The target was a bacterial MoaD/ThiS family protein.

Target sequence: MEITVKLFATLRKYLPEGSDRFSCHLQLDSDVKVLDVIKKLGIPEDMPKIILINGIHAKIDQKLKNGDLVAIFPPVAGG

Starting antibody Fv, numbered sequentially along each chain: VH: QVQLVQSGAEVKKPGSSVKVSCKASGGTFDYYAMRWVRQAPGQGLEWIGLIDPEYGETNYNQKFKGRATITADKSTSTAYMELSSLRSEDTAVYYCARLGKPRYPSLDYWGQGTLVTVSS VL: QIQLTQSPSSLSASVGDRVTITCSASSSVNFLYWYQQKPGKAPKAWIYYTSRLASGVPSRFSGSGSGTDYTLTISSLQPEDFATYYCQQFYNGIATFGGGTKVEIK

Computed backbone of the complex, before any changes:
């Protein structure tokens, strides 16, 4: 399956080399969860984070579908 | 287009510190992480660390943790790498590098390199 | 932190030869890159995401691999391909380079 991952604020340093400023495109096996994406990018698993799949709040153990947009934010919203 | 210009060569004594600058032009400084890589004469590439200039966040190769300090000044579009407690094995060319967009004009941009010689 | 071991450290080959360079990681990686460096010059990104060629890289270059074992292949070596090639990994916000493979003309 293919997904788009967008990383915001201080998380952008976890984008792989060769990514767009805010996003990368990943080719993944079927039955992949958000946690698997976090591991693949090297984001600390215990770091607090907010996850959206296609604009809707999601859990770290939620399964992904082909074409999903996964957005990940640090928990400090609105300062 | 994007250009990275580094400070000039330096000769240092063991135990001292060096601070290499890297000024970016022709692009948006705070959009991309700035990386530092060194190469001792006749040797391979060694990654030192990086900084996200927008938020000031850094990551370092464990080998250099405690000796290397990477900083950035957005107002001058300049990144810095300081290496302390210099030893002869720190003699190397030090590069700054920035990853651009994969499509155009190039995947990466490198400074011209800064030779740091550590001798007694 | 992940160690990368390149093999061979150097090789001599003739124009037209098929050349294969390997990069082995101490633990699994997902973002493996290759750099080309010519004497006296800064390195250039050559292959990213294991198999994707950087802009301007000739199609005779290919990359493959997964997990801990990766290769760079030149299908028909050309005079301009004589250089040193480095693999690099990126994982958990940290990068490391392999030791390099020098490709020389026979």

All structures and binding effects described here were predicted by a model, and experiments might show otherwise.

## Step 1: heavy-chain R103S

The mutation R103S replaced heavy-chain Arg103 in CDR-H3, which formed a salt bridge with target Asp20. It was predicted to stabilize the complex and became the baseline for further mutations. Serine made no lasting target contact, while heavy-chain Asn59 gained packing against target Lys13. The contacts did not readily explain the benefit.

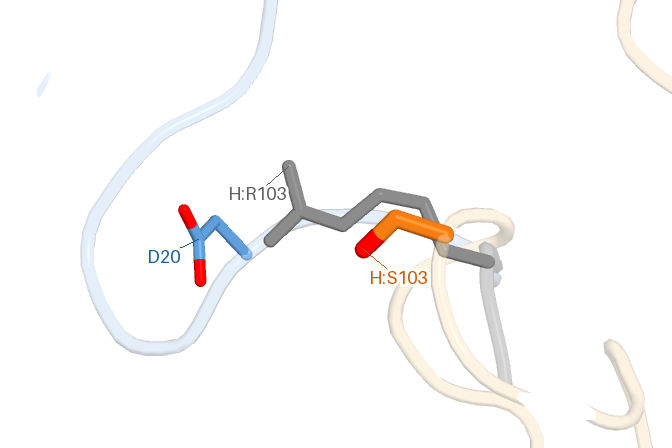
Heavy-chain R103S beside target Asp20, with the old side chain in gray, the new in orange and the target in blue. These views use one predicted model apiece and draw its polar contacts as dashes; the text goes by what most predictions agree on, which may be fewer bonds.

## Step 2: light-chain Y91K

Light-chain Tyr91 in CDR-L3 rested against target Leu41 and Gly42. Y91K gave a poorer predicted binder and was discarded. Lysine found no steady partner, and neighboring light-chain Asn92 lost its backbone hydrogen bond with target Leu41. The aromatic ring probably helped seat this loop.

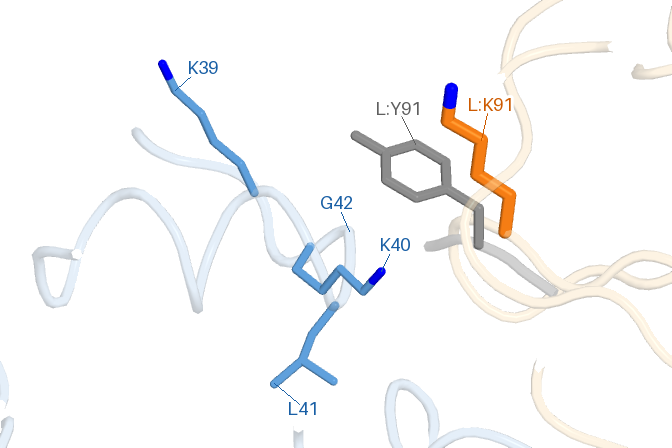
Light-chain Y91K beside target Lys39, Lys40, Leu41 and Gly42.

## Step 3: heavy-chain E57Q

E57Q neutralized heavy-chain Glu57 in CDR-H2, which touched target Thr10 and paired with target Lys13. The result was a predicted loss, so glutamate stayed. Glutamine preserved the Thr10 contact but not the salt bridge. Because the two side chains are similar in size, charge was the likely difference.

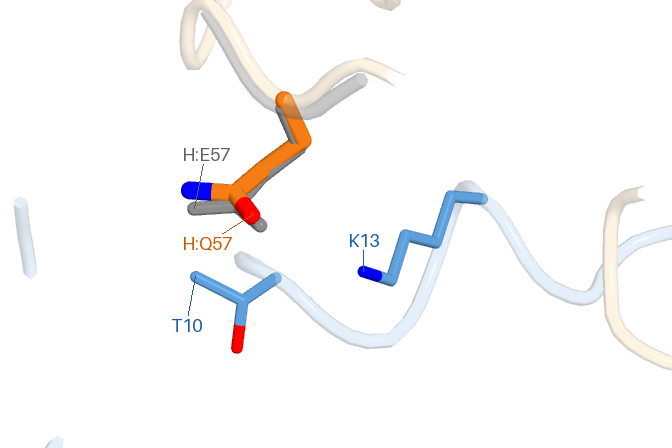
Heavy-chain E57Q with target Thr10 and Lys13.

## Step 4: heavy-chain Y31V

Heavy-chain Tyr31 in CDR-H1 lay against target Arg21 and made a backbone hydrogen bond to target Arg12. Y31V was predicted to be harmful and was dropped. Valine still reached Arg21, but the hydrogen bond disappeared, perhaps because tyrosine had helped position the backbone.

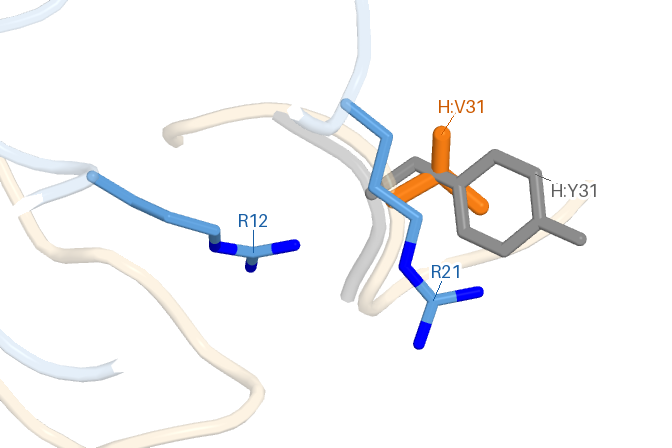
Heavy-chain Y31V with target Arg12 and Arg21.

## Step 5: light-chain F90S

F90S changed light-chain Phe90 in CDR-L3, whose ring covered target Leu15, Pro16 and Glu17. It was predicted to destabilize the complex, and the baseline stood. Serine only grazed Pro16, suggesting that a small polar group could not replace the broad nonpolar contact.

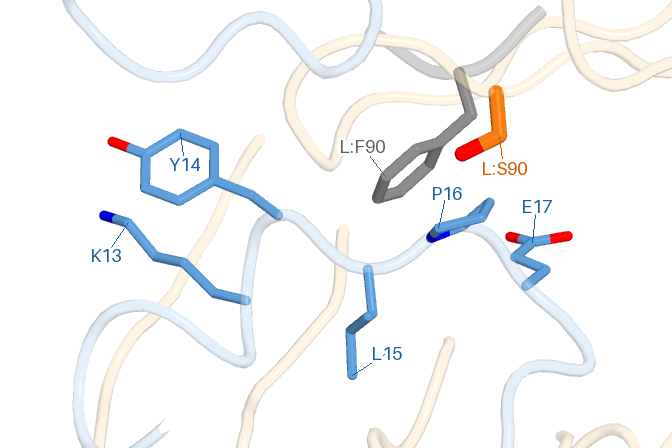
Light-chain F90S alongside target Lys13 through Glu17.

## Step 6: heavy-chain Y31D

Y31D put an acid in place of heavy-chain Tyr31, the partner of target Arg12 and Arg21. The variant was a poorer predicted binder and was set aside. Aspartate formed a salt bridge with Arg21 but, like valine, lost the backbone bond to Arg12. Charge pairing apparently did not compensate for the fit of tyrosine.

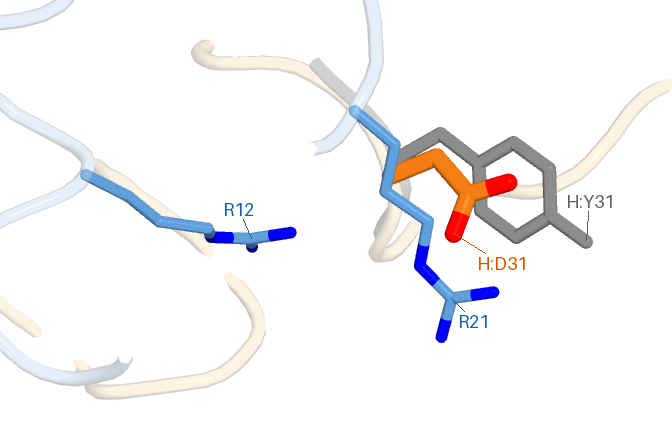
Heavy-chain Y31D near target Arg12 and Arg21.

## Step 7: light-chain N30Y

Light-chain Asn30 in CDR-L1 touched target Lys40 and hydrogen-bonded to its side chain and backbone. N30Y brought a large predicted gain and entered the baseline. Tyrosine gave up those bonds, but lay against both Leu26 and Lys40 of the target and hydrogen-bonded to the backbone of target Gln27. Its longer reach probably allowed it to cover nonpolar surface while anchoring to the target strand.

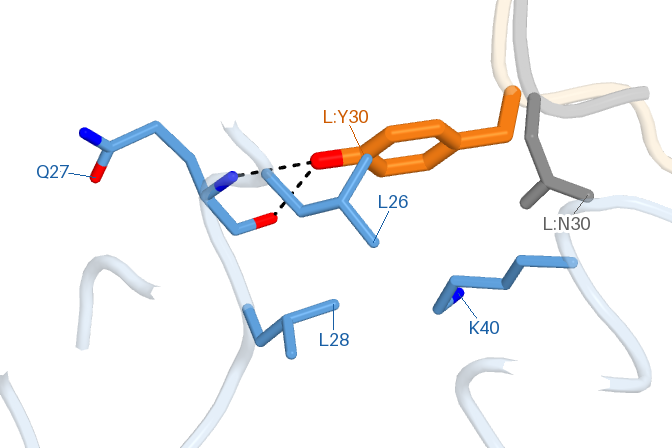
Light-chain N30Y among target Leu26, Gln27, Leu28 and Lys40.

## Step 8: heavy-chain D52Y

D52Y replaced heavy-chain Asp52 in CDR-H2, a salt-bridge partner of target Arg12. It was predicted to be harmful and was not retained. Tyrosine contacted target Arg12 and Lys13 without pairing charges, and heavy-chain Tyr55 lost contact with target Ala9. Both the missing charge and the added bulk may have contributed.

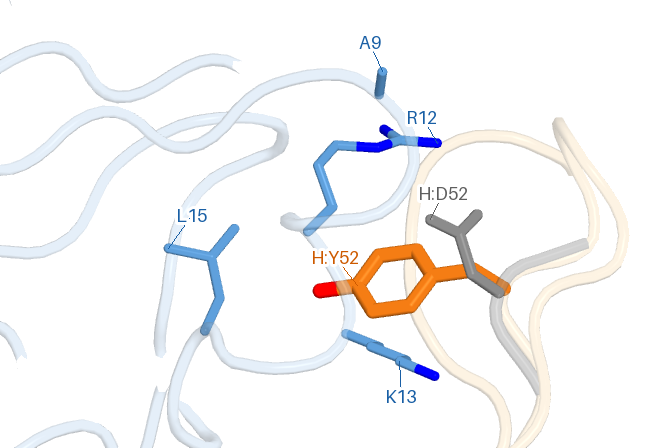
Heavy-chain D52Y with target Ala9, Arg12, Lys13 and Leu15.

## Step 9: heavy-chain L99F and light-chain N92G

L99F changed heavy-chain Leu99 in CDR-H3, which touched target Glu17. Alongside it, N92G changed light-chain Asn92 in CDR-L3, which touched target Gly42 and shared a backbone hydrogen bond with target Leu41. The pair was predicted to be helpful, and both were carried forward. Phenylalanine kept the Glu17 contact, while glycine kept only the backbone bond. Fuller packing or a more relaxed loop could have been responsible, but neither mutation was tested alone.

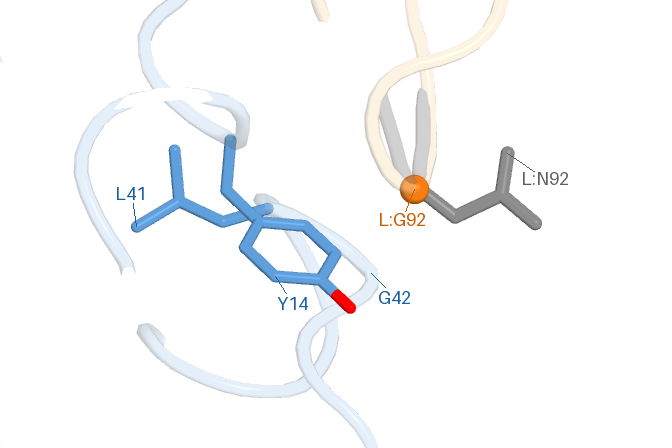
Light-chain N92G near target Tyr14, Leu41 and Gly42.

## Step 10: heavy-chain L50W

Heavy-chain Leu50 in CDR-H2 made only glancing contact with target Lys13. L50W produced a predicted loss, and leucine remained. Tryptophan pressed against Lys13, but heavy-chain Asn59 lost its hydrogen bond and packing with that lysine. The large ring probably crowded an existing polar arrangement.

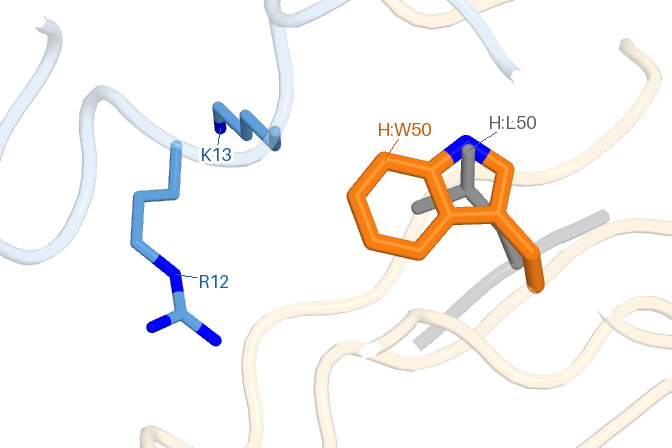
Heavy-chain L50W beside target Arg12 and Lys13.

## Step 11: light-chain F90R

F90R introduced a charge at light-chain Phe90, which now spanned target Tyr14 through Glu17. It was predicted to destabilize the complex and was rejected. Arginine formed a salt bridge with target Glu17 and hydrogen bonds to the target backbone at Lys13 and Leu15, but packed against only Pro16 and Glu17. Together with F90S, this suggested that broad aromatic coverage mattered more here than polar bonds.

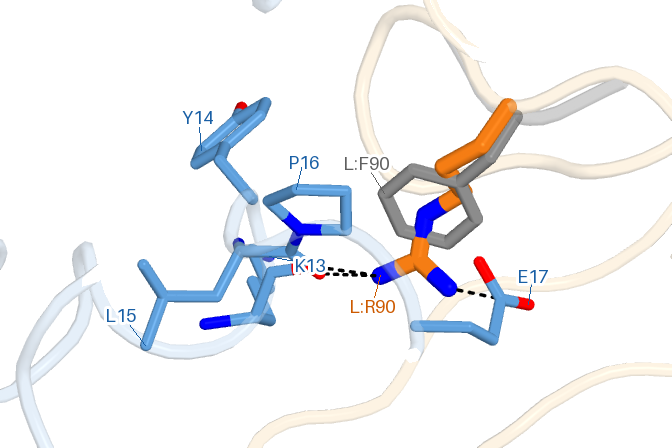
Light-chain F90R alongside target Lys13 through Glu17.

## Step 12: heavy-chain R35T and Y55L

R35T replaced heavy-chain Arg35 in CDR-H1, which formed a salt bridge with target Glu17, and Y55L replaced heavy-chain Tyr55 in CDR-H2, which touched target Ala9 and Arg12. The predicted loss was large, and neither was kept. Leucine preserved both contacts, whereas threonine scarcely reached Glu17. The broken salt bridge was a plausible cause, although the two effects could not be separated.

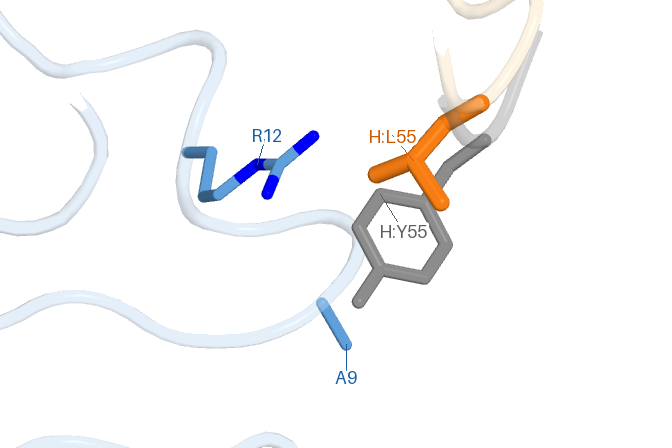
Heavy-chain Y55L with target Ala9 and Arg12.

## Step 13: heavy-chain Y32L and light-chain Y33N

Heavy-chain Tyr32 in CDR-H1 lay against target Asp20, while light-chain Tyr33 in CDR-L1 touched target Glu17 and hydrogen-bonded to its backbone. Combining Y32L and Y33N gave a much poorer predicted binder, leaving the baseline unchanged. The variant could not be placed reliably on the target, so its contacts were unknown. Either tyrosine, or both, may have helped hold this target loop.

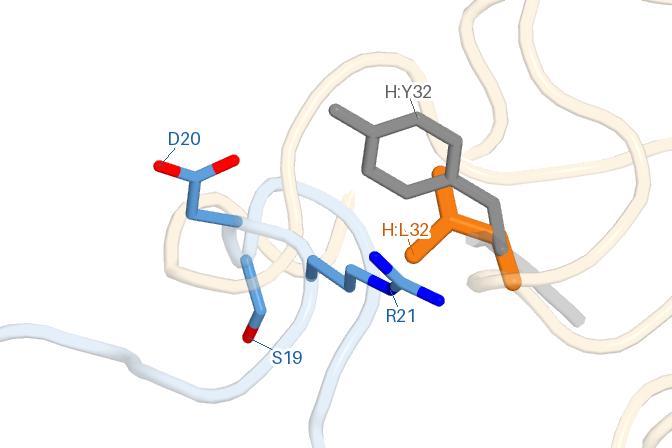
Heavy-chain Y32L, superimposed on the baseline pose, near target Ser19, Asp20 and Arg21.

## Step 14: heavy-chain Y31D

Y31D was applied again to the updated baseline, where heavy-chain Tyr31 still engaged target Arg12 and Arg21. It was predicted to be harmful, and tyrosine stayed. Aspartate once more gained the Arg21 salt bridge and lost the Arg12 backbone bond, supporting a role for tyrosine in positioning the loop.

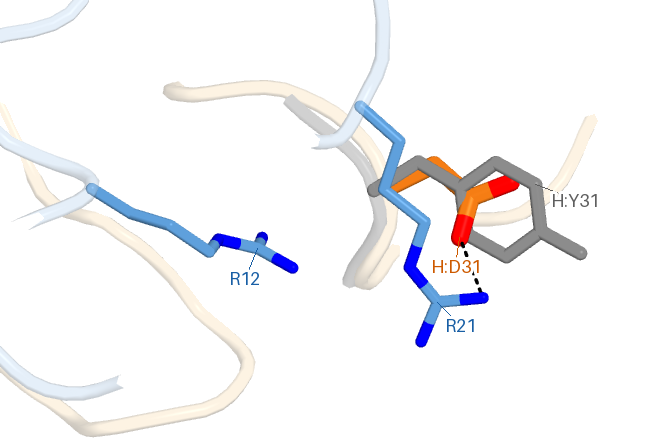
Heavy-chain Y31D with target Arg12 and Arg21.

## Step 15: heavy-chain Y32S

Y32S shortened heavy-chain Tyr32, whose ring met target Asp20. The outcome was a predicted loss, and the mutation was discarded. Serine made no persistent contact, and heavy-chain Lys101 and Pro102 lost contact with target Asp20 and Gly18, respectively, despite new contacts elsewhere. The ring may therefore have supported CDR-H3 as well as touching the target.

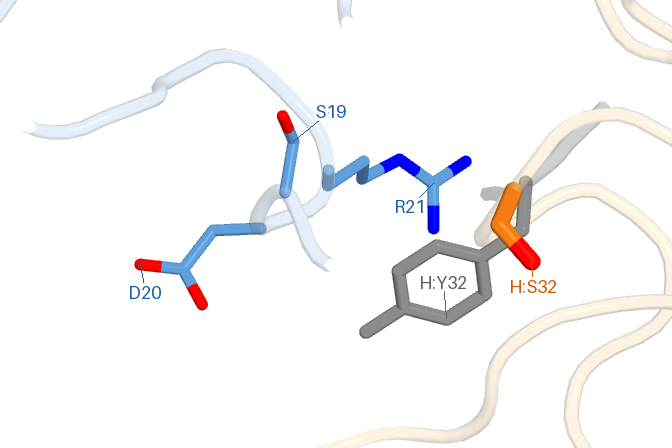
Heavy-chain Y32S near target Ser19, Asp20 and Arg21.

## The resulting design

The best design arose in step 9 and carried heavy-chain R103S and L99F with light-chain N30Y and N92G. It was a far better predicted binder than the starting Fv, with a confidently modelled interface.

Final sequence: VH: QVQLVQSGAEVKKPGSSVKVSCKASGGTFDYYAMRWVRQAPGQGLEWIGLIDPEYGETNYNQKFKGRATITADKSTSTAYMELSSLRSEDTAVYYCARFGKPSYPSLDYWGQGTLVTVSS VL: QIQLTQSPSSLSASVGDRVTITCSASSSVYFLYWYQQKPGKAPKAWIYYTSRLASGVPSRFSGSGSGTDYTLTISSLQPEDFATYYCQQFYGGIATFGGGTKVEIK

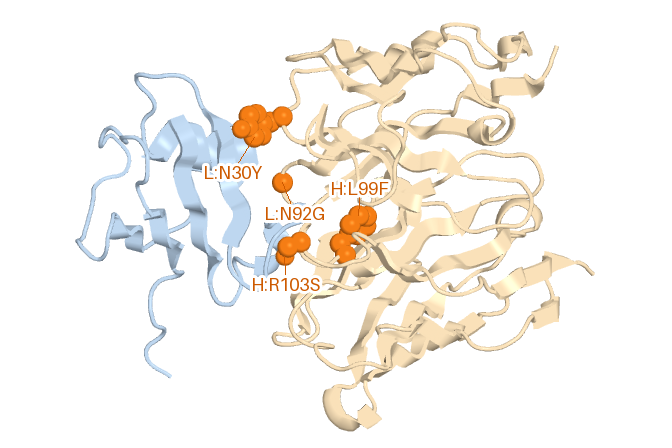
The final complex, with the target in pale blue, the binder in pale orange and the mutated side chains as orange spheres.

The predictions favored matched charges surrounded by aromatic packing. Acidic heavy-chain Asp52 and Glu57 suited target Arg12 and Lys13, joined by the untested heavy-chain Glu54. Target Glu17 was held by basic heavy-chain Arg35 and by light-chain Tyr33, although each was changed only in a double mutant. Aromatic rings were preferred at heavy-chain positions 31 and 32 and light-chain positions 30, 90 and 91, with light-chain Tyr30 giving the largest predicted gain. Serine was favored over arginine at heavy-chain position 103, and heavy-chain Phe99 with light-chain Gly92 was favored as a pair.

The predictions argued against removing the charges facing target Arg12, Lys13 and Glu17, adding bulk at heavy-chain positions 50 and 52, or exchanging the interface rings for small or charged side chains, even where a new salt bridge formed.